# Side-chain changes in a minibinder against acyl carrier protein

The target is an acyl carrier protein from Enterobacterales. Its binding site is mostly helical, with a hydrophobic patch bordered by acidic side chains.

Target sequence: MNSSFSDGDTLNKEQNTTHQMRREARIRDILIDCLGCDEQDITPEKHLVDDLYADSVALIDMVIMISEKFKIEMTEKDFMHINTVKDLYRWTENHFQ

Starting binder, 81 residues: SPALMPAYLALFVISLGVFELEKDAPEPNAEGREMANEIIKAAQEAMAFIRQNIDPGDREGQKILARLEQIERKVRAYLAQ

Structure prediction before any mutation:
């Protein structure tokens, strides 16, 4: 039986996880639209260029779209560190924590 | 090529500028024209950099050049209205 001490922490964690899962699903939809990849191939370890075959112009279009859709700023420094699907997830997650 | 990263960063900054121009001043005003002129200047400088520092046979370099040319045409059309 859950104690009242742990119930608040568990609910907050579930809400945060749900929000991040929704953001990641939206990112996958953007990747499909911009890159034409199959959803089943979009896993966190995949390299956007080497594994999902993005060219660099497509990457720029994609990150601007994500930035506008989530109303977050991507800096030049952020852009330089975006190589994998997980990098995109982490960038959005870090902004909303 | 070591010059590809600076070229990508330039395209990124310029592309953001175009996005903001179209969002903030969809019809030209004094501020929008000033932004547009800055974008054209930046695009021309980026294209010159690429032509000087990246082999014409570099496919990624050529894709960046082509997008910058598109941006210049688009922003000049914005200025002409």
């Amino acid at each position: 039986m859950n104690s009242s001490f742990s119930d608040g922490d568990t609910l907050n964690k579930e809400q945060n996880t749900t929000h991040q899962m929704r953001r990641e699903a939206r990112i996958r939809d953007i990747l499909i639209d911009c890159l034409g990849c199959d959803e089943q191939d979009i896993t966190p370890e995949k390299h956007l260029v080497d594994d999902l075959y993005a060219d660099s112009v497509a990457l720029i279009d994609m990150v601007i779209m994500i930035s506008e859709k989530f109303k977050i700023e991507m800096t030049e420094k952020d852009f330089m560190h975006i190589n994998t699907v997980k990098d995109l997830y982490r960038w959005t997650e870090n902004h909303f924590q | 090529s070591p010059a590809l990263m600076p070229a990508y960063l330039a395209l990124f900054v310029i592309s953001l500028g175009v996005f903001e121009l179209e969002k903030d001043a969809p019809e030209p005003n004094a501020e929008g024209r000033e932004m547009a002129n800055e974008i054209i200047k930046a695009a021309q400088e980026a294209m010159a950099f690429i032509r000087q520092n990246i082999d014409p046979g570099d496919r990624e370099g050529q894709k960046i050049l082509a997008r910058l040319e598109q941006i210049e045409r688009k922003v000049r059309a914005y200025l002409a209205q």

Binder helix 1 lays Y8, L9, L11, F12, V13, L16 and F19 across the patch, which includes target I60, I64, M74 and F79. From helix 3, binder E60, K63 and R67 meet the edge formed by target D55, S56, V57 and D61.

All structures and binding outcomes here are computed, and none is confirmed by measurement. Each trial modifies the best design so far, called the parent, and is compared with it.

## Trial 1: L11H

According to the prediction, L11H makes the binder far worse at holding the target. Binder L11 rests against target V57 and I60, whereas the histidine variant has no reliable placement. A polar ring probably suits these aliphatic neighbours poorly, and L11 stays.

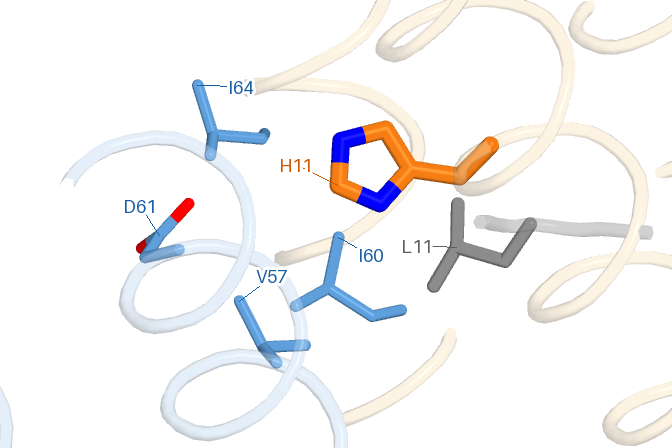
L11H beside target V57, I60, D61 and I64, with the old side chain gray, the new one orange and target residues blue. Dashes in these pictures mark polar contacts in a single prediction; only those that persist from model to model count as bonds in the text.

## Trial 2: K63I

Swapping in K63I is expected to leave a much weaker binder. Binder K63 lies against target D55, and with isoleucine the bound arrangement becomes uncertain. Losing a positive charge beside the aspartate may contribute. The parent is kept.

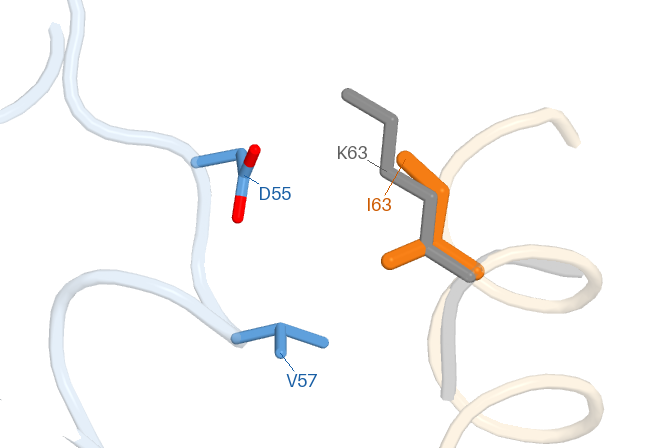
K63I overlaid on the parent's pose, near target D55 and V57.

## Trial 3: F12Y

With F12Y, predicted affinity falls sharply. Binder F12 sits at the centre of the site among target I60, M74, T75, E76 and F79, and the tyrosine variant cannot be placed reliably. The added hydroxyl may lack room or a hydrogen-bond partner there. F12 stays.

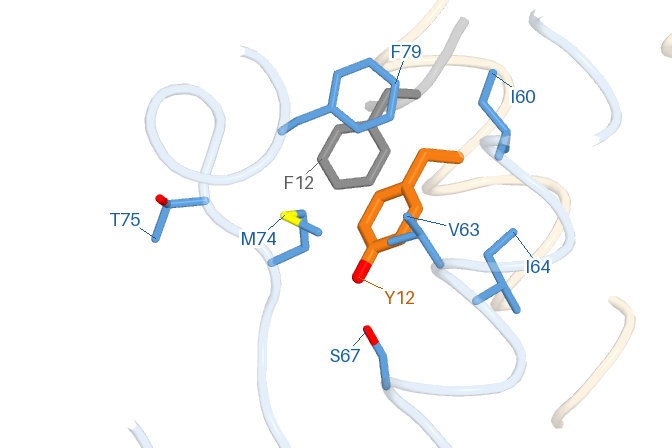
F12Y among target I60, V63, I64, M74 and F79.

## Trial 4: K63R

In silico, the K63R variant's affinity declines steeply relative to the parent. Arginine keeps the charge that binder K63 offers target D55, yet no well-defined complex results. Charge alone therefore seems insufficient, and the smaller tip of lysine may matter too. K63 stays.

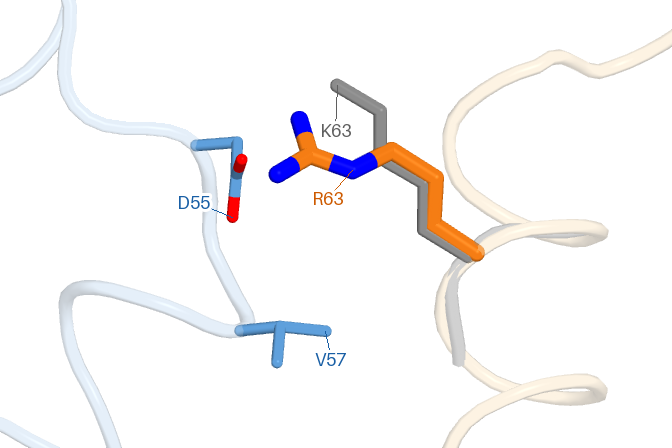
K63R overlaid on the parent's pose, beside target D55 and V57.

## Trial 5: Y8I

For Y8I, the direction of predicted binding is strongly upward. On binder helix 1, isoleucine touches target S56 and F79, just as tyrosine does, so the contact partners do not explain the gain. A smaller, wholly nonpolar side chain may simply fit the space better. Y8I is carried forward into the new parent.

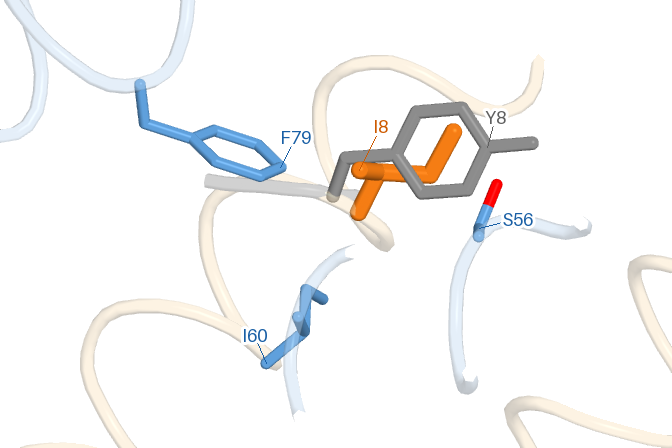
Y8I beside target S56, I60 and F79.

## Trial 6: F12S

The F12S mutant looks like a large step backward in the prediction. In this parent, binder F12 reaches target V63 as well as I60, M74, T75, E76 and F79. Serine gives no dependable complex, probably because it leaves this largely hydrophobic space unfilled. The change is dropped.

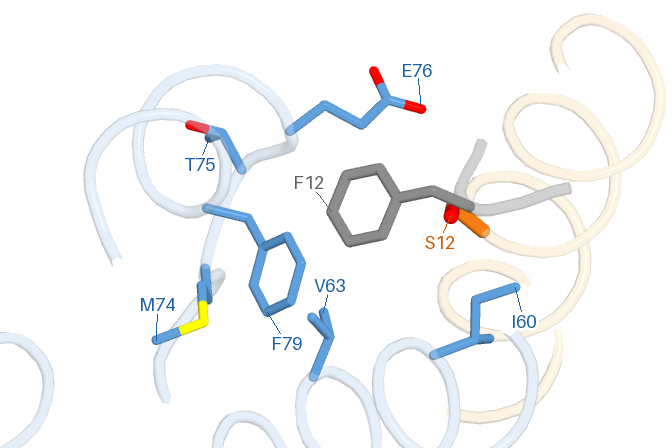
F12S among target I60, V63, M74 and F79.

## Trial 7: L11H, F12E and L16F

Together, L11H, F12E and L16F are predicted to make the binder far worse at holding the target. In the parent, binder L11 touches target I60, F12 fills the centre, and L16 touches target I64. The variant's position is unresolved. A carboxylate in the hydrophobic centre is plausibly costly, but L11H already fares badly alone, and the effects cannot be separated. None is kept.

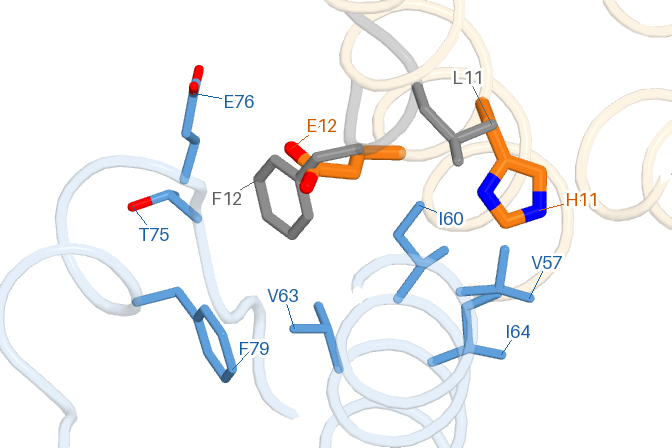
F12E and L11H near target V57, I60, V63, E76 and F79.

## Trial 8: E22R

Swapping in E22R is expected to leave an about equally good binder. Position 22 on binder helix 1 makes no lasting contact with the target as either residue, which probably explains why reversing its charge matters little. The parent stands.

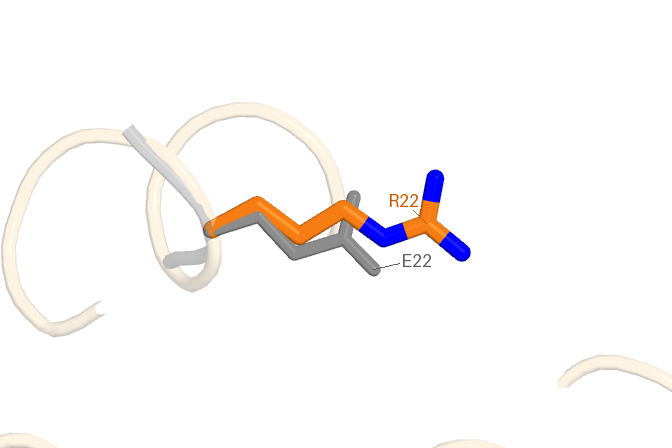
E22R, with no target residue close enough to be drawn.

## Trial 9: L9I, F19M and R67P

With L9I, F19M and R67P, modelled affinity drops steeply. Binder L9 lies against target E76, F79 and M80, and binder F19 against target I64 and E68. Binder R67 touches target V57 and forms a salt bridge with D61. The variant has no trustworthy bound structure. Proline cannot make that bridge and may distort helix 3, though its share of the loss is unknown. All three changes are dropped.

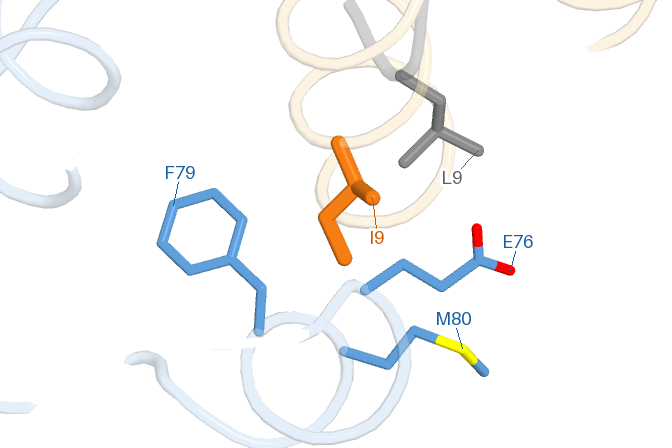
L9I beside target E76, F79 and M80.

## Trial 10: L11F, F12A and K63T

In silico, the variant with L11F, F12A and K63T has far lower affinity than the parent. The changes disturb binder L11 at target I60, the central F12, and K63, which in this parent forms a salt bridge with target D55. No clear binding mode emerges, so a ring at position 11 does not appear to make up for the other two changes. The parent is kept.

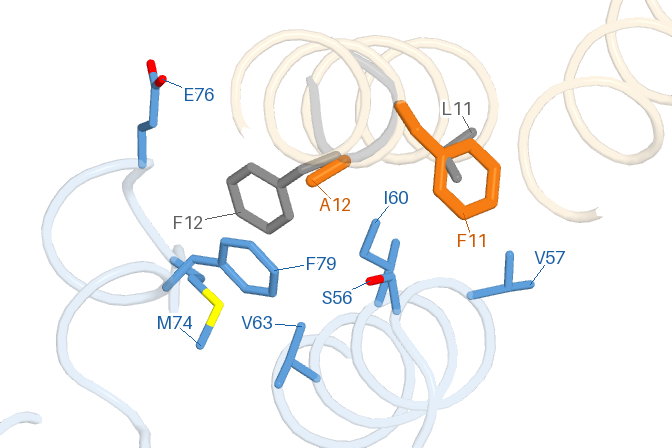
F12A and L11F overlaid on the parent's pose, near target V57, I60, M74 and F79.

## Trial 11: E60D, I64E and R67E

For E60D, I64E and R67E together, predicted binding moves sharply downward. On helix 3, binder E60 hydrogen-bonds to target S56, binder I64 grazes target S56 and V57, and binder R67 pairs with target D61. The variant cannot be positioned with any certainty. Added negative charge facing an acidic edge is a likely cause, although no change is tested alone. None is kept.

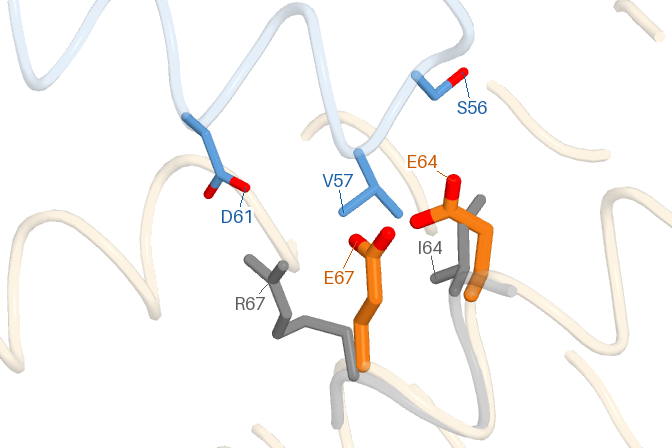
R67E and I64E overlaid on the parent's pose, near target S56, V57 and D61.

## Trial 12: N37E

As modelled, the N37E mutant looks like a wash. The position lies on binder helix 2, and neither asparagine nor glutamate engages the target consistently, so there is little for the change to affect. N37 stays.

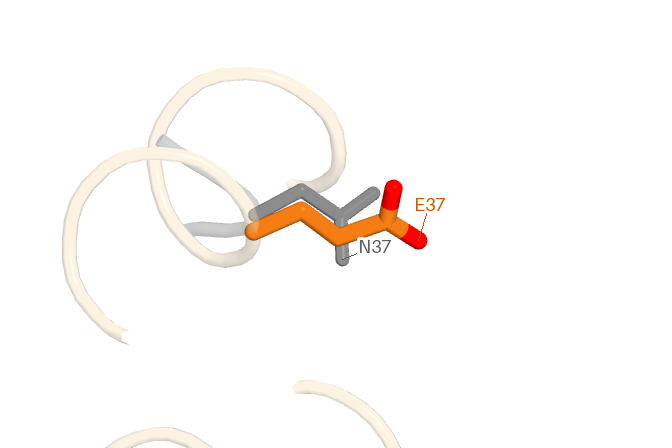
N37E, with no target residue near enough to show.

## Trial 13: F19D

According to the prediction, F19D makes the binder no better or worse at holding the target. Aspartate still touches target I64 and E68, although it puts a negative charge close to E68. Tolerance of so different a side chain suggests that binder position 19 contributes little. The parent keeps F19.

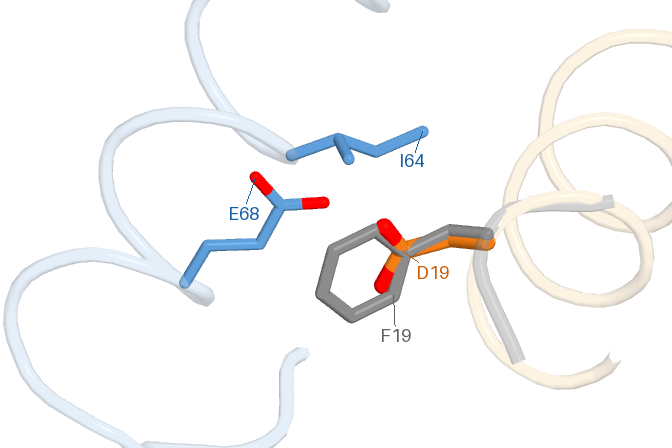
F19D beside target I64 and E68.

## Trial 14: F12Q

Swapping in F12Q is predicted to weaken the binder greatly. The parent's ring nestles among target I60, V63, M74 and F79, while the glutamine variant finds no convincing fit. Glutamine is longer than serine but also polar, which suggests that this position needs nonpolar bulk. F12 stays.

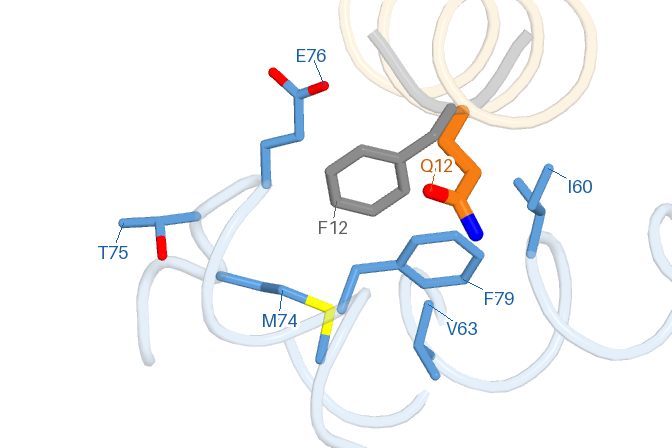
F12Q overlaid on the parent's pose, among target I60, V63, M74 and F79.

## Trial 15: I8L, L16M and F19S

With I8L, L16M and F19S, computed affinity stays about level. Binder L8 keeps the contacts with target S56 and F79 and adds I60, while binder M16 touches target I64 as leucine does. Binder S19 trades the ring's contacts with target I64 and E68 for a hydrogen bond to E68.

Elsewhere, binder I64 settles against target S56, and binder E60 comes close to the like-charged target D55. The changes may each be neutral, or gains and losses may cancel. The parent stands.

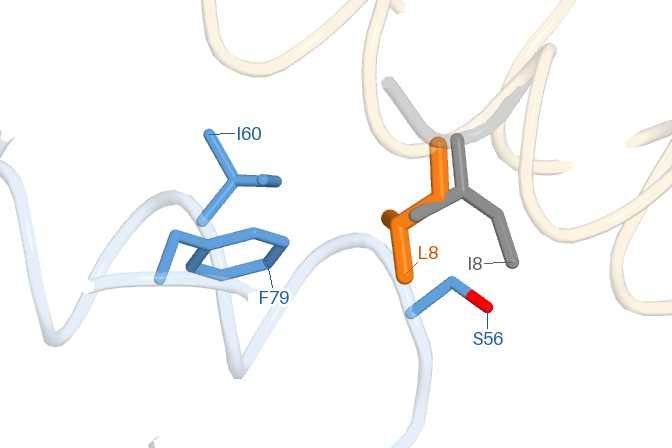
I8L beside target S56, I60 and F79.

## Trial 16: I8Q, L16M and R67I

In silico, the variant with I8Q, L16M and R67I falls far below the parent in affinity, and its bound geometry is uncertain. Glutamine replaces a nonpolar contact with target S56 and F79, and isoleucine cannot form the salt bridge to target D61. Either could be responsible. L16M, beside target I64, is less suspect because trial 15 tolerates it. None is kept.

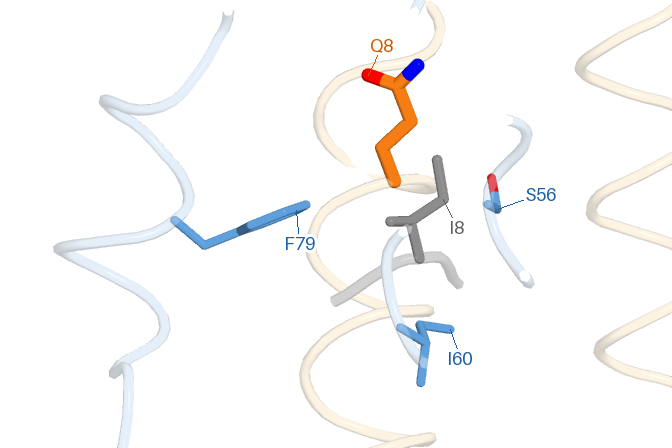
I8Q beside target S56, I60 and F79.

## Trial 17: V13Q, E20R and E22R

For V13Q, E20R and E22R together, the direction of predicted binding is upward. Binder V13 only brushes target E76, whereas Q13 hydrogen-bonds to it. Neither binder glutamate has a stable contact, but R20 forms a salt bridge with target E73, and R22 just reaches target E68.

Neighbouring contacts shift too. Binder S15 now meets target I64, L16 adds target E73, and F19 exchanges target I64 for S67, while R67 loses target V57. Better pairing of helix 1 with the acidic border probably explains the gain. No single change can be credited, though E22R alone makes little difference in trial 8. All three are carried forward.

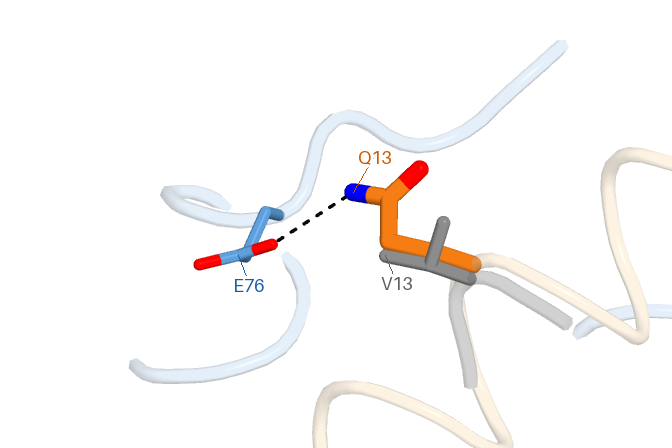
V13Q beside target E76.

## Trial 18: F12R, S15Q and R67K

The mutant with F12R, S15Q and R67K looks like a major step backward in the prediction. In the parent, binder F12 occupies the centre, S15 touches target I64, and R67 pairs with target D61. The variant yields no reliable complex. A charge at position 12 is a likely culprit, given the other replacements there, but the larger glutamine and shorter lysine may also cost something. The parent is kept.

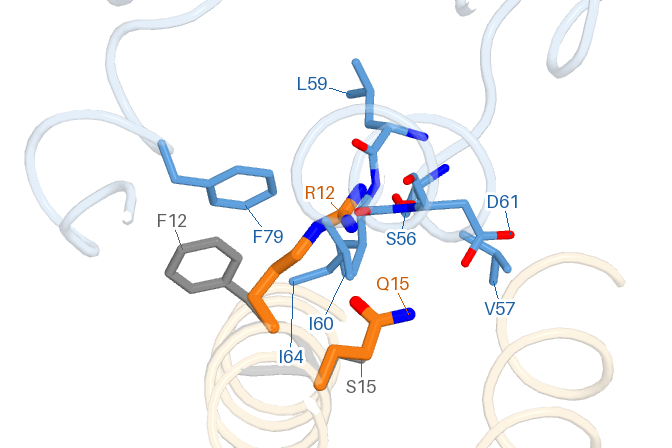
F12R and S15Q overlaid on the parent's pose, near target V57, I60, D61, I64 and F79.

## The final design

The best design is the trial 17 variant, which carries Y8I, V13Q, E20R and E22R. It is predicted to bind far better than the starting design, with a well-defined modelled interface.

Final sequence: SPALMPAILALFQISLGVFRLRKDAPEPNAEGREMANEIIKAAQEAMAFIRQNIDPGDREGQKILARLEQIERKVRAYLAQ

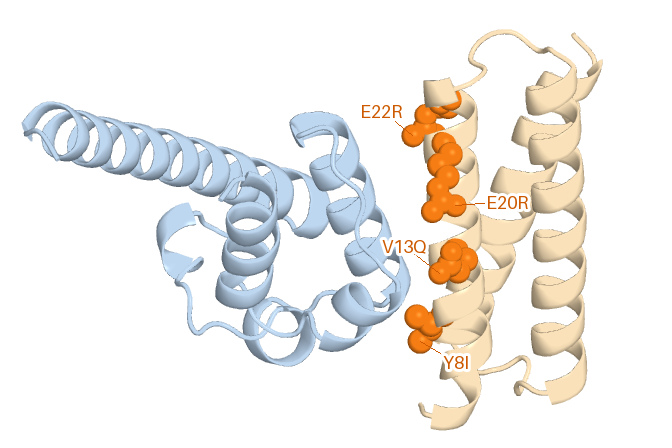
The whole final complex, with the target pale blue, the binder pale orange and side chains that differ from the start as orange spheres.

## What this target wants from a binder

The predictions favor a nonpolar core on helix 1, built around binder F12 against target I60, M74 and F79. Every variant replacing it fares far worse, even with tyrosine. Position 8 prefers isoleucine to tyrosine, with leucine tolerated in combination, and position 11 prefers leucine to histidine. Binder L9 and L16 extend this surface, though neither is changed alone.

Around the core, the predictions favor partners for the target's acidic and polar groups. On helix 3, binder K63 pairs with target D55, R67 with target D61, and E60 with target S56. Of these, only K63 is tested alone, and neither isoleucine nor arginine can replace it. On helix 1, binder Q13 and R20 reach target E76 and E73 and are favored as a set with R22. Positions 19, 22 and 37 tolerate the single changes tried.

The predictions argue against polar or charged side chains in the core. Less directly, from combined changes, they also argue against proline in helix 3 and extra acidic residues facing target D61.